# Editing a minibinder against a HAD family phosphatase

Target, a HAD family phosphatase: MAITTIIFDLGNVVLTNDWHDDCAAKFQAYSDYFGITYDDMEKGWQAFWPQFRTGEITEDKFWRGFLETAGAKRMDVKQAKILWRKYQDPIENMLDLLGKLNQHYQLAALTTISKEWLDYKREKYHLGMFFDVIVSSGYSGLTKPDPRIYELIVKRLNVKPEQCLFIDDSQRVLPPAEELGMKTILFSGQADLEKNLKELGIKY

Starting binder: QRRISNAEFLALIRALLGALEKELDDFDRAAIDPYNDGESDEQQQRRERKRARFRALRRAILKDIQEARR

Predicted structure:
């Protein structure tokens, strides 16, 4: 069946990741302002990210819990929010690629992200200009690789899974898409993606 | 064949948003799925029609951006 629909992950595919990326300046800014080590930040992240990414807690509660667990020298939730937003960015030339693909395909996003961070990215990057549908863990309460979130986005797109190409940088989340009947690409940079798209006969 | 940088692409979108602000704001907000499994068939059909209208507008806008760059 011909591909009509391309479903993208956002983090580490289209945009920098929410936290775990190679942006040393971000982690240094948190370390300098809050007096916490990278290991401390990781403890804070792991303690509260699971509840935040599914919408169970607000961003304010997330940052408060993060800073308390990390042992921050000051409880400045406002500054934590500012720093996170400062270091978000699209990667490579992915928006240009999305613009070209839009001429031939329906595009959607399937992403693990909190409500507040998705809303911020939508506004900052005008994600509605690129994607018909964005299904997220923050709004649905479901995360990849739970099969139910793949079923949800297929339902919202009103397509058959065999019409879909699913692109994600995480190997663990590809099998549920494949089991549903989607084609998949493991994302490893824009150049590699474009090579795979050409091999699949994707026009843009 | 030249790629548009992310910064240039966003700048062109922002310029177009200034010209079509009300329509594009509603369009942009509509992309996020709010997850509602209690939605009636009528509500779902209305949302799908809105998305189809926005898809046509989106494609026209993105085409203009890419042609302006060439």
């Amino acid at each position: 069946m011909a591909i009509t629909t391309i479903i993208f992950d956002l983090g580490n595919v289209v945009l920098t990741n929410d936290w775990h990326d190679d942006c040393a300046a971000k982690f240094q800014a948190y370390s300098d302002y809050f007096g916490i080590t990278y290991d401390d930040m990781e403890k804070g992240w792991q303690a509260f990210w699971p509840q935040f990414r599914t919408g169970e807690i607000t961003e304010d509660k997330f940052w408060r819990g993060f800073l308390e667990t990390a042992g921050a020298k000051r409880m400045d939730v406002k500054q934590a929010k500012i720093l996170w937003r400062k270091y978000q960015d699209p990667i490579e030339n992915m928006l240009d690629l999305l613009g070209k693909l839009n001429q031939h395909y329906q595009l959607a996003a399937l992403t693990t992200i909190s409500k507040e961070w998705l809303d911020y990215k939508r506004e900052k990057y005008h994600l509605g200009m690129f994607f018909d549908v964005i299904v997220s863990s923050g709004y649905s309460g479901l995360t990849k690789p739970d099969p139910r979130i793949y079923e949800l986005i297929v339902k919202r797109l009103n397509v058959k899974p065999e019409q879909c190409l699913f692109i994600d940088d995480s190997q663990r989340v590809l099998p549920p898409a494949e089991e549903l009947g989607m084609k998949t690409i493991l994302f490893s940079g824009q150049a590699d993606l474009e090579k795979n798209l050409k091999e699949l006969g994707i026009k843009y | 064949q030249r790629r548009i940088s992310n910064a240039e692409f966003l700048a062109l979108i922002r310029a177009l948003l200034g010209a079509l602000e009300k329509e594009l704001d509603d369009f942009d907000r509509a992309a996020i799925d709010p997850y509602n499994d209690g939605e009636s068939d009528e509500q779902q059909q209305r949302r799908e029609r809105k998305r189809a209208r926005f898809r046509a507008l989106r494609r026209a806008i993105l085409k203009d951006i890419q042609e302006a760059r060439r």

Every structure and every effect on binding described here comes from computation, not measurement.

## The binder's first helix

The starting binder serves as the template, and the first edit is I13L. Ile13, in helix 1, rests against the target's His126, Met129 and Phe130. Predicted affinity falls sharply, and the mutant cannot be placed reliably on the target. Leucine is just as hydrophobic but branches farther from the backbone, so this patch probably selects for shape as well.

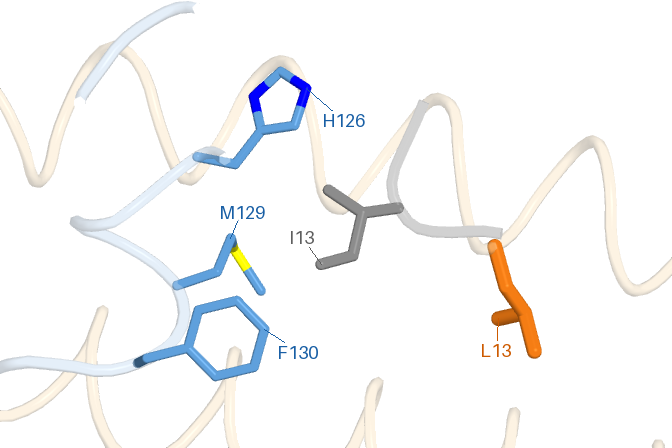
I13L overlaid on the template's pose, with the old side chain gray, the new one orange, and target residues His126, Met129 and Phe130 blue. The close-ups each come from a single predicted structure, whose polar contacts are dashed; the text follows the consensus of the predictions, so the two can differ.

N6A changes an asparagine that touches the target's Pro90 and Leu95 and hydrogen bonds to the backbone of Ile91, Glu92 and Leu95. The edit is expected to hurt badly, and no trustworthy pose emerges. Alanine has no side-chain amide to make those bonds, which likely anchor this end of the helix.

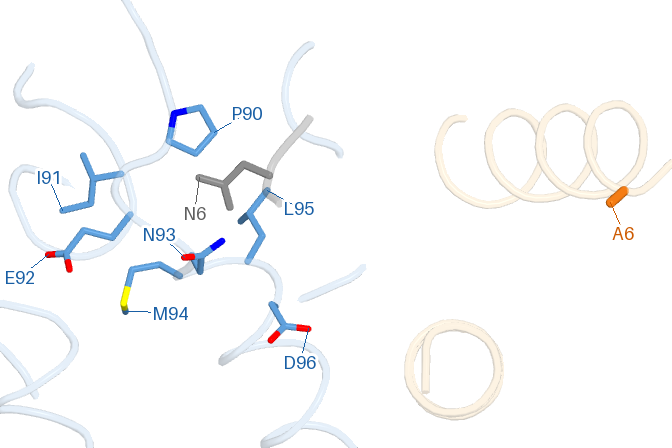
N6A overlaid on the template's pose, beside target residues Pro90 through Asp96.

R14E reverses the charge of a residue that lies against the target's His126 and hydrogen bonds to the backbone of Lys124. It is predicted to weaken binding greatly, leaving the binder's placement uncertain. A plausible reason is that glutamate is shorter than arginine and cannot donate a hydrogen bond to a backbone carbonyl.

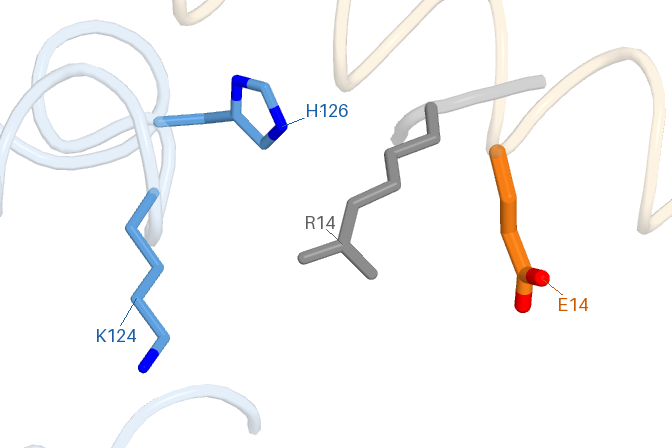
R14E overlaid on the template's pose, near target Lys124 and His126.

## Around the target's Leu95 and Asp132

The mutant F9Y/D33E/D64S touches separate parts of the binder. Phe9 sits against the target's Leu95, Asp96 and Phe130. Asp33, in a loop, pairs backbones with target Ile134, touches Val135 and forms a salt bridge with Arg156, while Asp64 in helix 3 has no lasting target contact.

Predicted affinity rises, and this mutant becomes the template. Tyr9 keeps the same neighbors, Glu33 retains only a hydrogen bond from its backbone to Arg156, and Ser64 stays clear of the target. Elsewhere, binder Asn6 gains a hydrogen bond to the target's Pro90 backbone, and binder Arg51 comes near the like-charged Arg156. These contacts don't clearly explain the gain, and no single edit can take the credit.

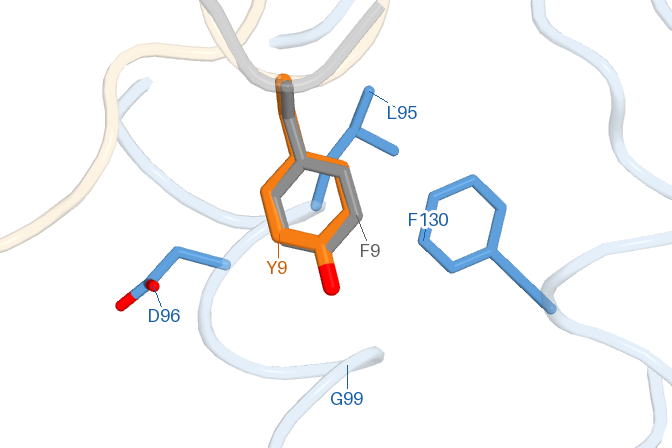
F9Y among target Leu95, Asp96, Gly99 and Phe130.

R3H/I4V/L10V alters the N-terminal loop and helix 1. Arg3 touches the target's Asn93 and forms a salt bridge with Glu194, Ile4 hydrogen bonds to Asn93 through its backbone and touches Asp96, and Leu10 leans on Leu95 and Tyr125.

The combination is expected to hurt, so it is dropped. His3 hydrogen bonds to target Asp96, but the salt bridge is gone and both valines only graze the surface. Binder Asn6 also loses its bonds to the target's Pro90 and Ile91 backbone, though Leu62 picks up Phe130. The shorter side chains may loosen this whole end, but their effects can't be separated.

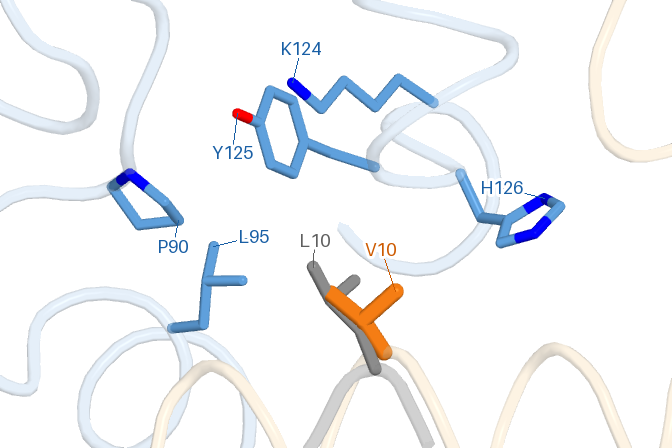
L10V with target Pro90, Leu95, Lys124, Tyr125 and His126.

In D25H/A30Q/R55E, the helix 2 residues Asp25 and Ala30 only brush the target's Arg122 and Asp132, respectively. Arg55, in helix 3, hydrogen bonds to target Gln106 and forms a salt bridge with Asp132. Predicted affinity falls steeply, with no dependable pose. R55E is the natural suspect because it would put an acid beside an acid, but it is not tested alone.

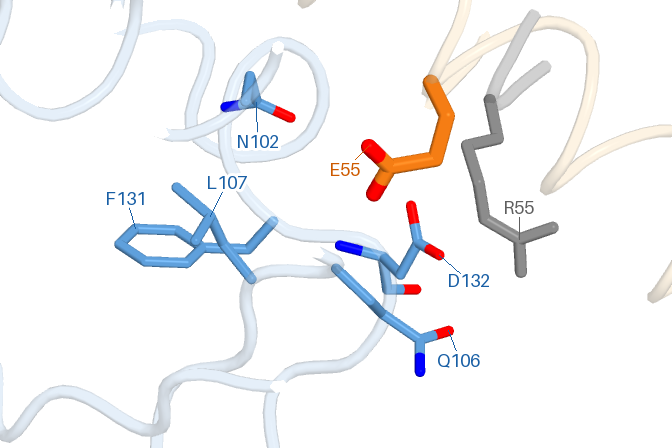
R55E overlaid on the template's pose, near target Asn102, Gln106, Leu107, Phe131 and Asp132.

L10G removes the side chain that rests on the target's Leu95 and Tyr125. This is predicted to weaken binding, and the mutant's position on the target is unresolved. Glycine offers no hydrophobic bulk and also tends to destabilize helices, either of which could account for the loss.

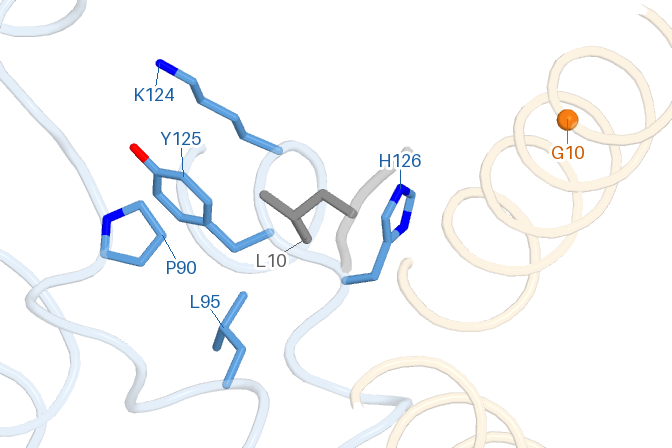
L10G overlaid on the template's pose, with target Pro90, Leu95, Lys124, Tyr125 and His126.

## Binder loops and the faces of helices 1 and 3

K22V edits the loop after helix 1, where Lys22 makes no sustained contact with the target. It is expected to help and is carried into the template. Val22 doesn't engage the target either, but binder Arg14 regains contact with target His126, and binder Arg29 no longer sits near the like-charged Arg122. The effect is presumably indirect, perhaps through the way the loop positions the helices.

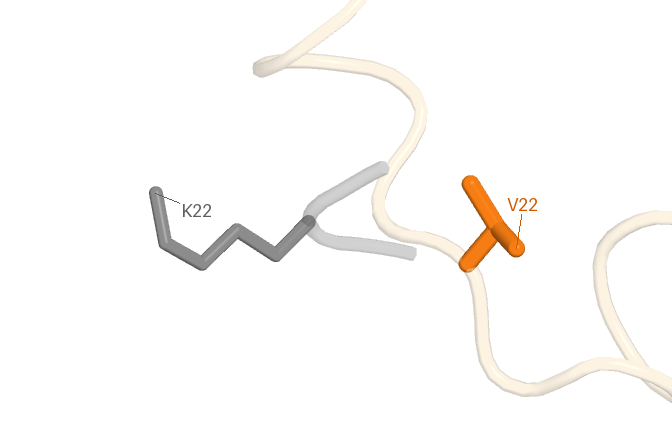
K22V, with the old binder overlaid on the new pose and no target residue close enough to draw.

Y9M replaces the ring lying against the target's Leu95, Asp96 and Phe130. Predicted affinity is essentially unchanged, so Tyr9 stays. Met9 keeps Leu95 and Phe130 but lets go of Asp96. Farther away, binder Arg51 gains a salt bridge with target Asp132, Leu62 reaches Gly99, and Tyr35 leaves Leu152. Hydrophobic bulk seems to matter more here than an aromatic ring.

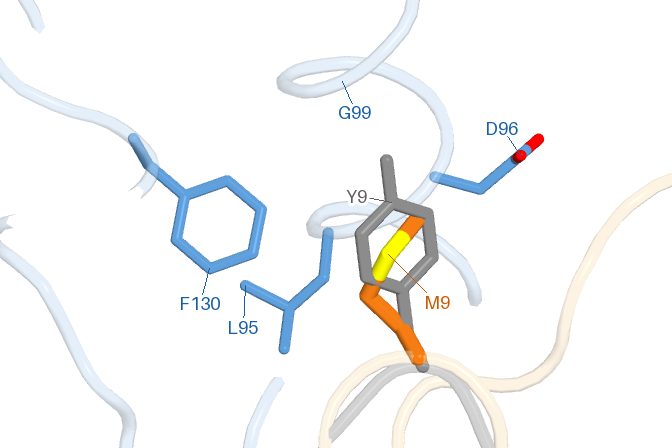
Y9M beside target Leu95, Asp96, Gly99 and Phe130.

L10I returns to the leucine touching the target's Leu95 and Tyr125. The edit is expected neither to help nor to hurt, and it isn't kept. Ile10 holds the same partners, although binder Tyr35 again leaves target Leu152. Read alongside glycine and, less cleanly, valine, this suggests that position 10 needs enough bulk but is relaxed about branching.

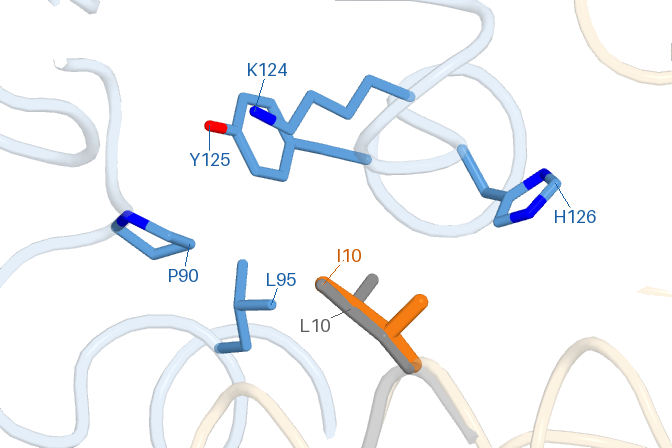
L10I near target Pro90, Leu95, Lys124, Tyr125 and His126.

K63N changes a helix 3 lysine that just skims the target's Gln103. Predicted affinity holds about level, and the template stands. Asn63 skims the same residue, while binder Arg51 gains contact with target Asp132. So marginal a position probably has little use for its charge.

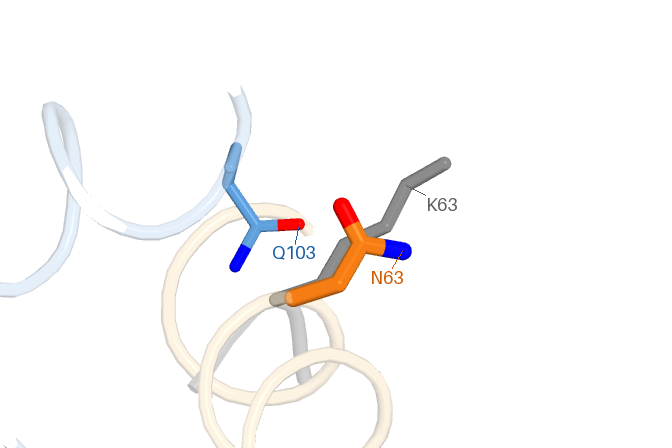
K63N next to target Gln103.

Y35Q removes a loop tyrosine that lies across the target's Leu152, Lys155 and Arg156 and hydrogen bonds to Lys155. No appreciable change in binding is predicted, and Tyr35 remains. Gln35 touches only Arg156, while binder Leu10 gains target His126 and Phe27 gains Gly128. Either those gains compensate or the tyrosine contributes less than its contacts suggest.

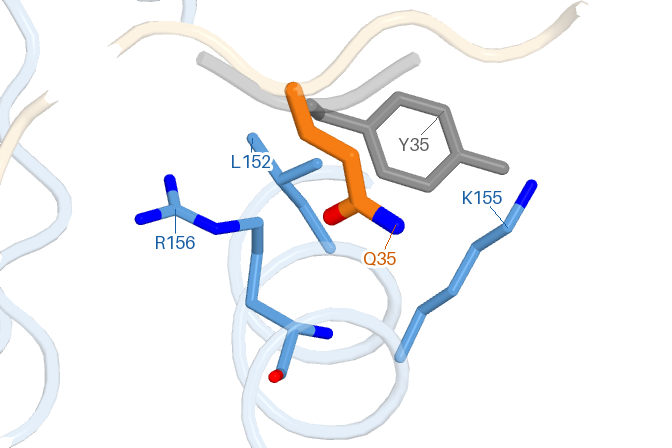
Y35Q with target Leu152, Lys155 and Arg156.

## Near the target's Asn102, Met129 and Ile134

I13V/Q44E/R59Y spans helices 1 and 3. Ile13 sits on the target's His126, Met129 and Phe130, and Gln44 has no regular partner on the target. Arg59 hydrogen bonds to the backbone of target Asn102 and Tyr105, and through its own backbone to Gln103.

The mutant is predicted to weaken binding severely, and it has no credible pose. Valine may underfill a site already sensitive to leucine, and tyrosine is unlikely to reproduce arginine's hydrogen bonds. Any of the edits could contribute.

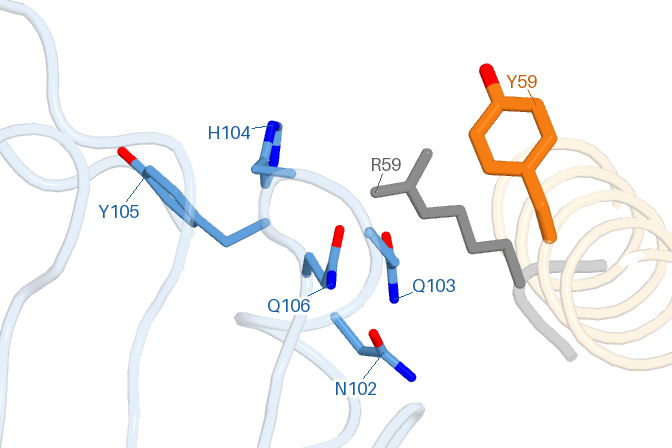
R59Y overlaid on the template's pose, along target residues Asn102 through Gln106.

L62H edits a helix 3 leucine whose steady partner is the target's Asn102. Predicted affinity rises, and His62 joins the template. It touches target Gly99, Asn102 and Phe130 and hydrogen bonds to the backbone of Met129. Binder Arg58 also reaches Asn102, while Arg59 loses its bond to target Tyr105 and Tyr35 leaves Leu152. Histidine likely suits this partly polar site because its flat ring can both fill space and donate a hydrogen bond.

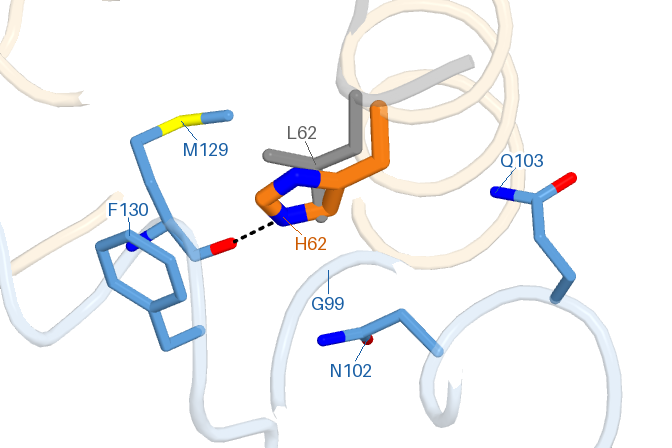
L62H among target Gly99, Asn102, Gln103, Met129 and Phe130.

I32M changes the helix 2 residue nestled against the target's Arg122, Ile134 and Tyr139. The edit is predicted to strengthen binding and is carried forward. Met32 keeps those partners and extends to Leu118, and binder Leu10 gains target His126. In exchange, binder Asp28 loses its bond to the target's Gly128 backbone and Arg58 leaves Asn102. The longer, flexible side chain probably fills this largely hydrophobic patch more completely.

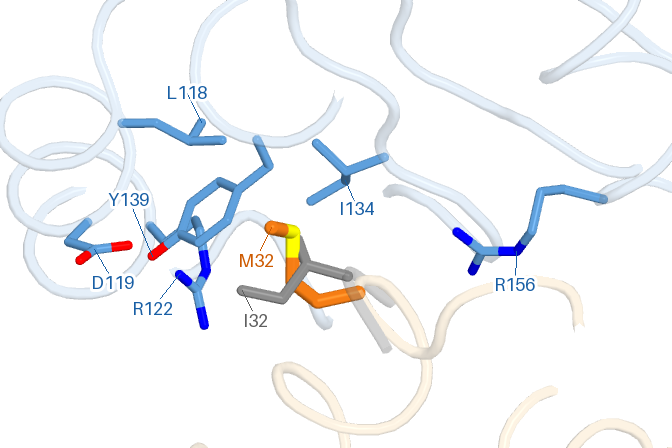
I32M with target Leu118, Asp119, Arg122, Ile134, Tyr139 and Arg156.

R14E/I61V/K63R starts from a template in which Arg14 touches and hydrogen bonds to the target's His126, Ile61 rests on Met129, and Lys63 grazes Gln103. It is expected to hurt substantially and is discarded. None of the new residues keeps a stable contact with the target. R14E was very damaging by itself in the starting binder, so it may be enough to explain this result, though shortening Ile61 could add to the loss.

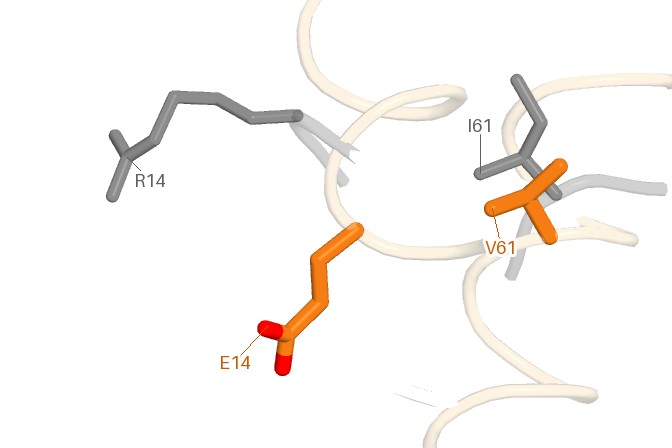
R14E and I61V, with the old binder overlaid on the new pose and no target residue close enough to draw.

## The whole interface

The best design carries F9Y/K22V/I32M/D33E/L62H/D64S. Its predicted affinity is far above the starting binder's, and its interface is modelled with confidence.

Final binder: QRRISNAEYLALIRALLGALEVELDDFDRAAMEPYNDGESDEQQQRRERKRARFRALRRAIHKSIQEARR

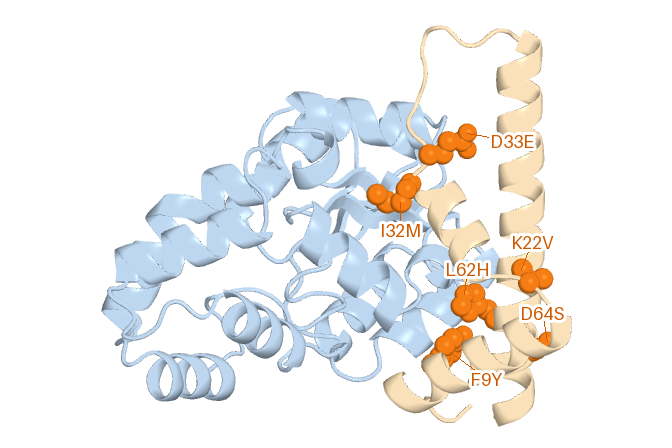
The final complex, with the target pale blue, the binder pale orange, and side chains that differ from the start shown as orange spheres.

The predictions favor a binder that covers the target's hydrophobic surface around Leu95, Tyr125, Met129 and Phe130 and hydrogen bonds to the exposed backbone nearby. In helix 1, that means asparagine at position 6, isoleucine at 13 and arginine at 14. Positions 9 and 10 want hydrophobic bulk but allow some choice: tyrosine or methionine at 9, and leucine or isoleucine at 10.

Beyond helix 1, they favor methionine at binder position 32, reaching target Leu118, and histidine at 62, bonding to the target's Met129 backbone. Arg55 and Arg58 pair with target Asp132, and Arg59 bonds to the Asn102 backbone. These arginines look worth keeping, although none is tested alone. Valine at 22 is favored without touching the target, and positions 35 and 63 tolerate the polar replacements tried.

The predictions argue against removing the amide at position 6, stripping the side chain from 10, changing the shape of 13, or putting an acid at 14 and, less certainly, at 55.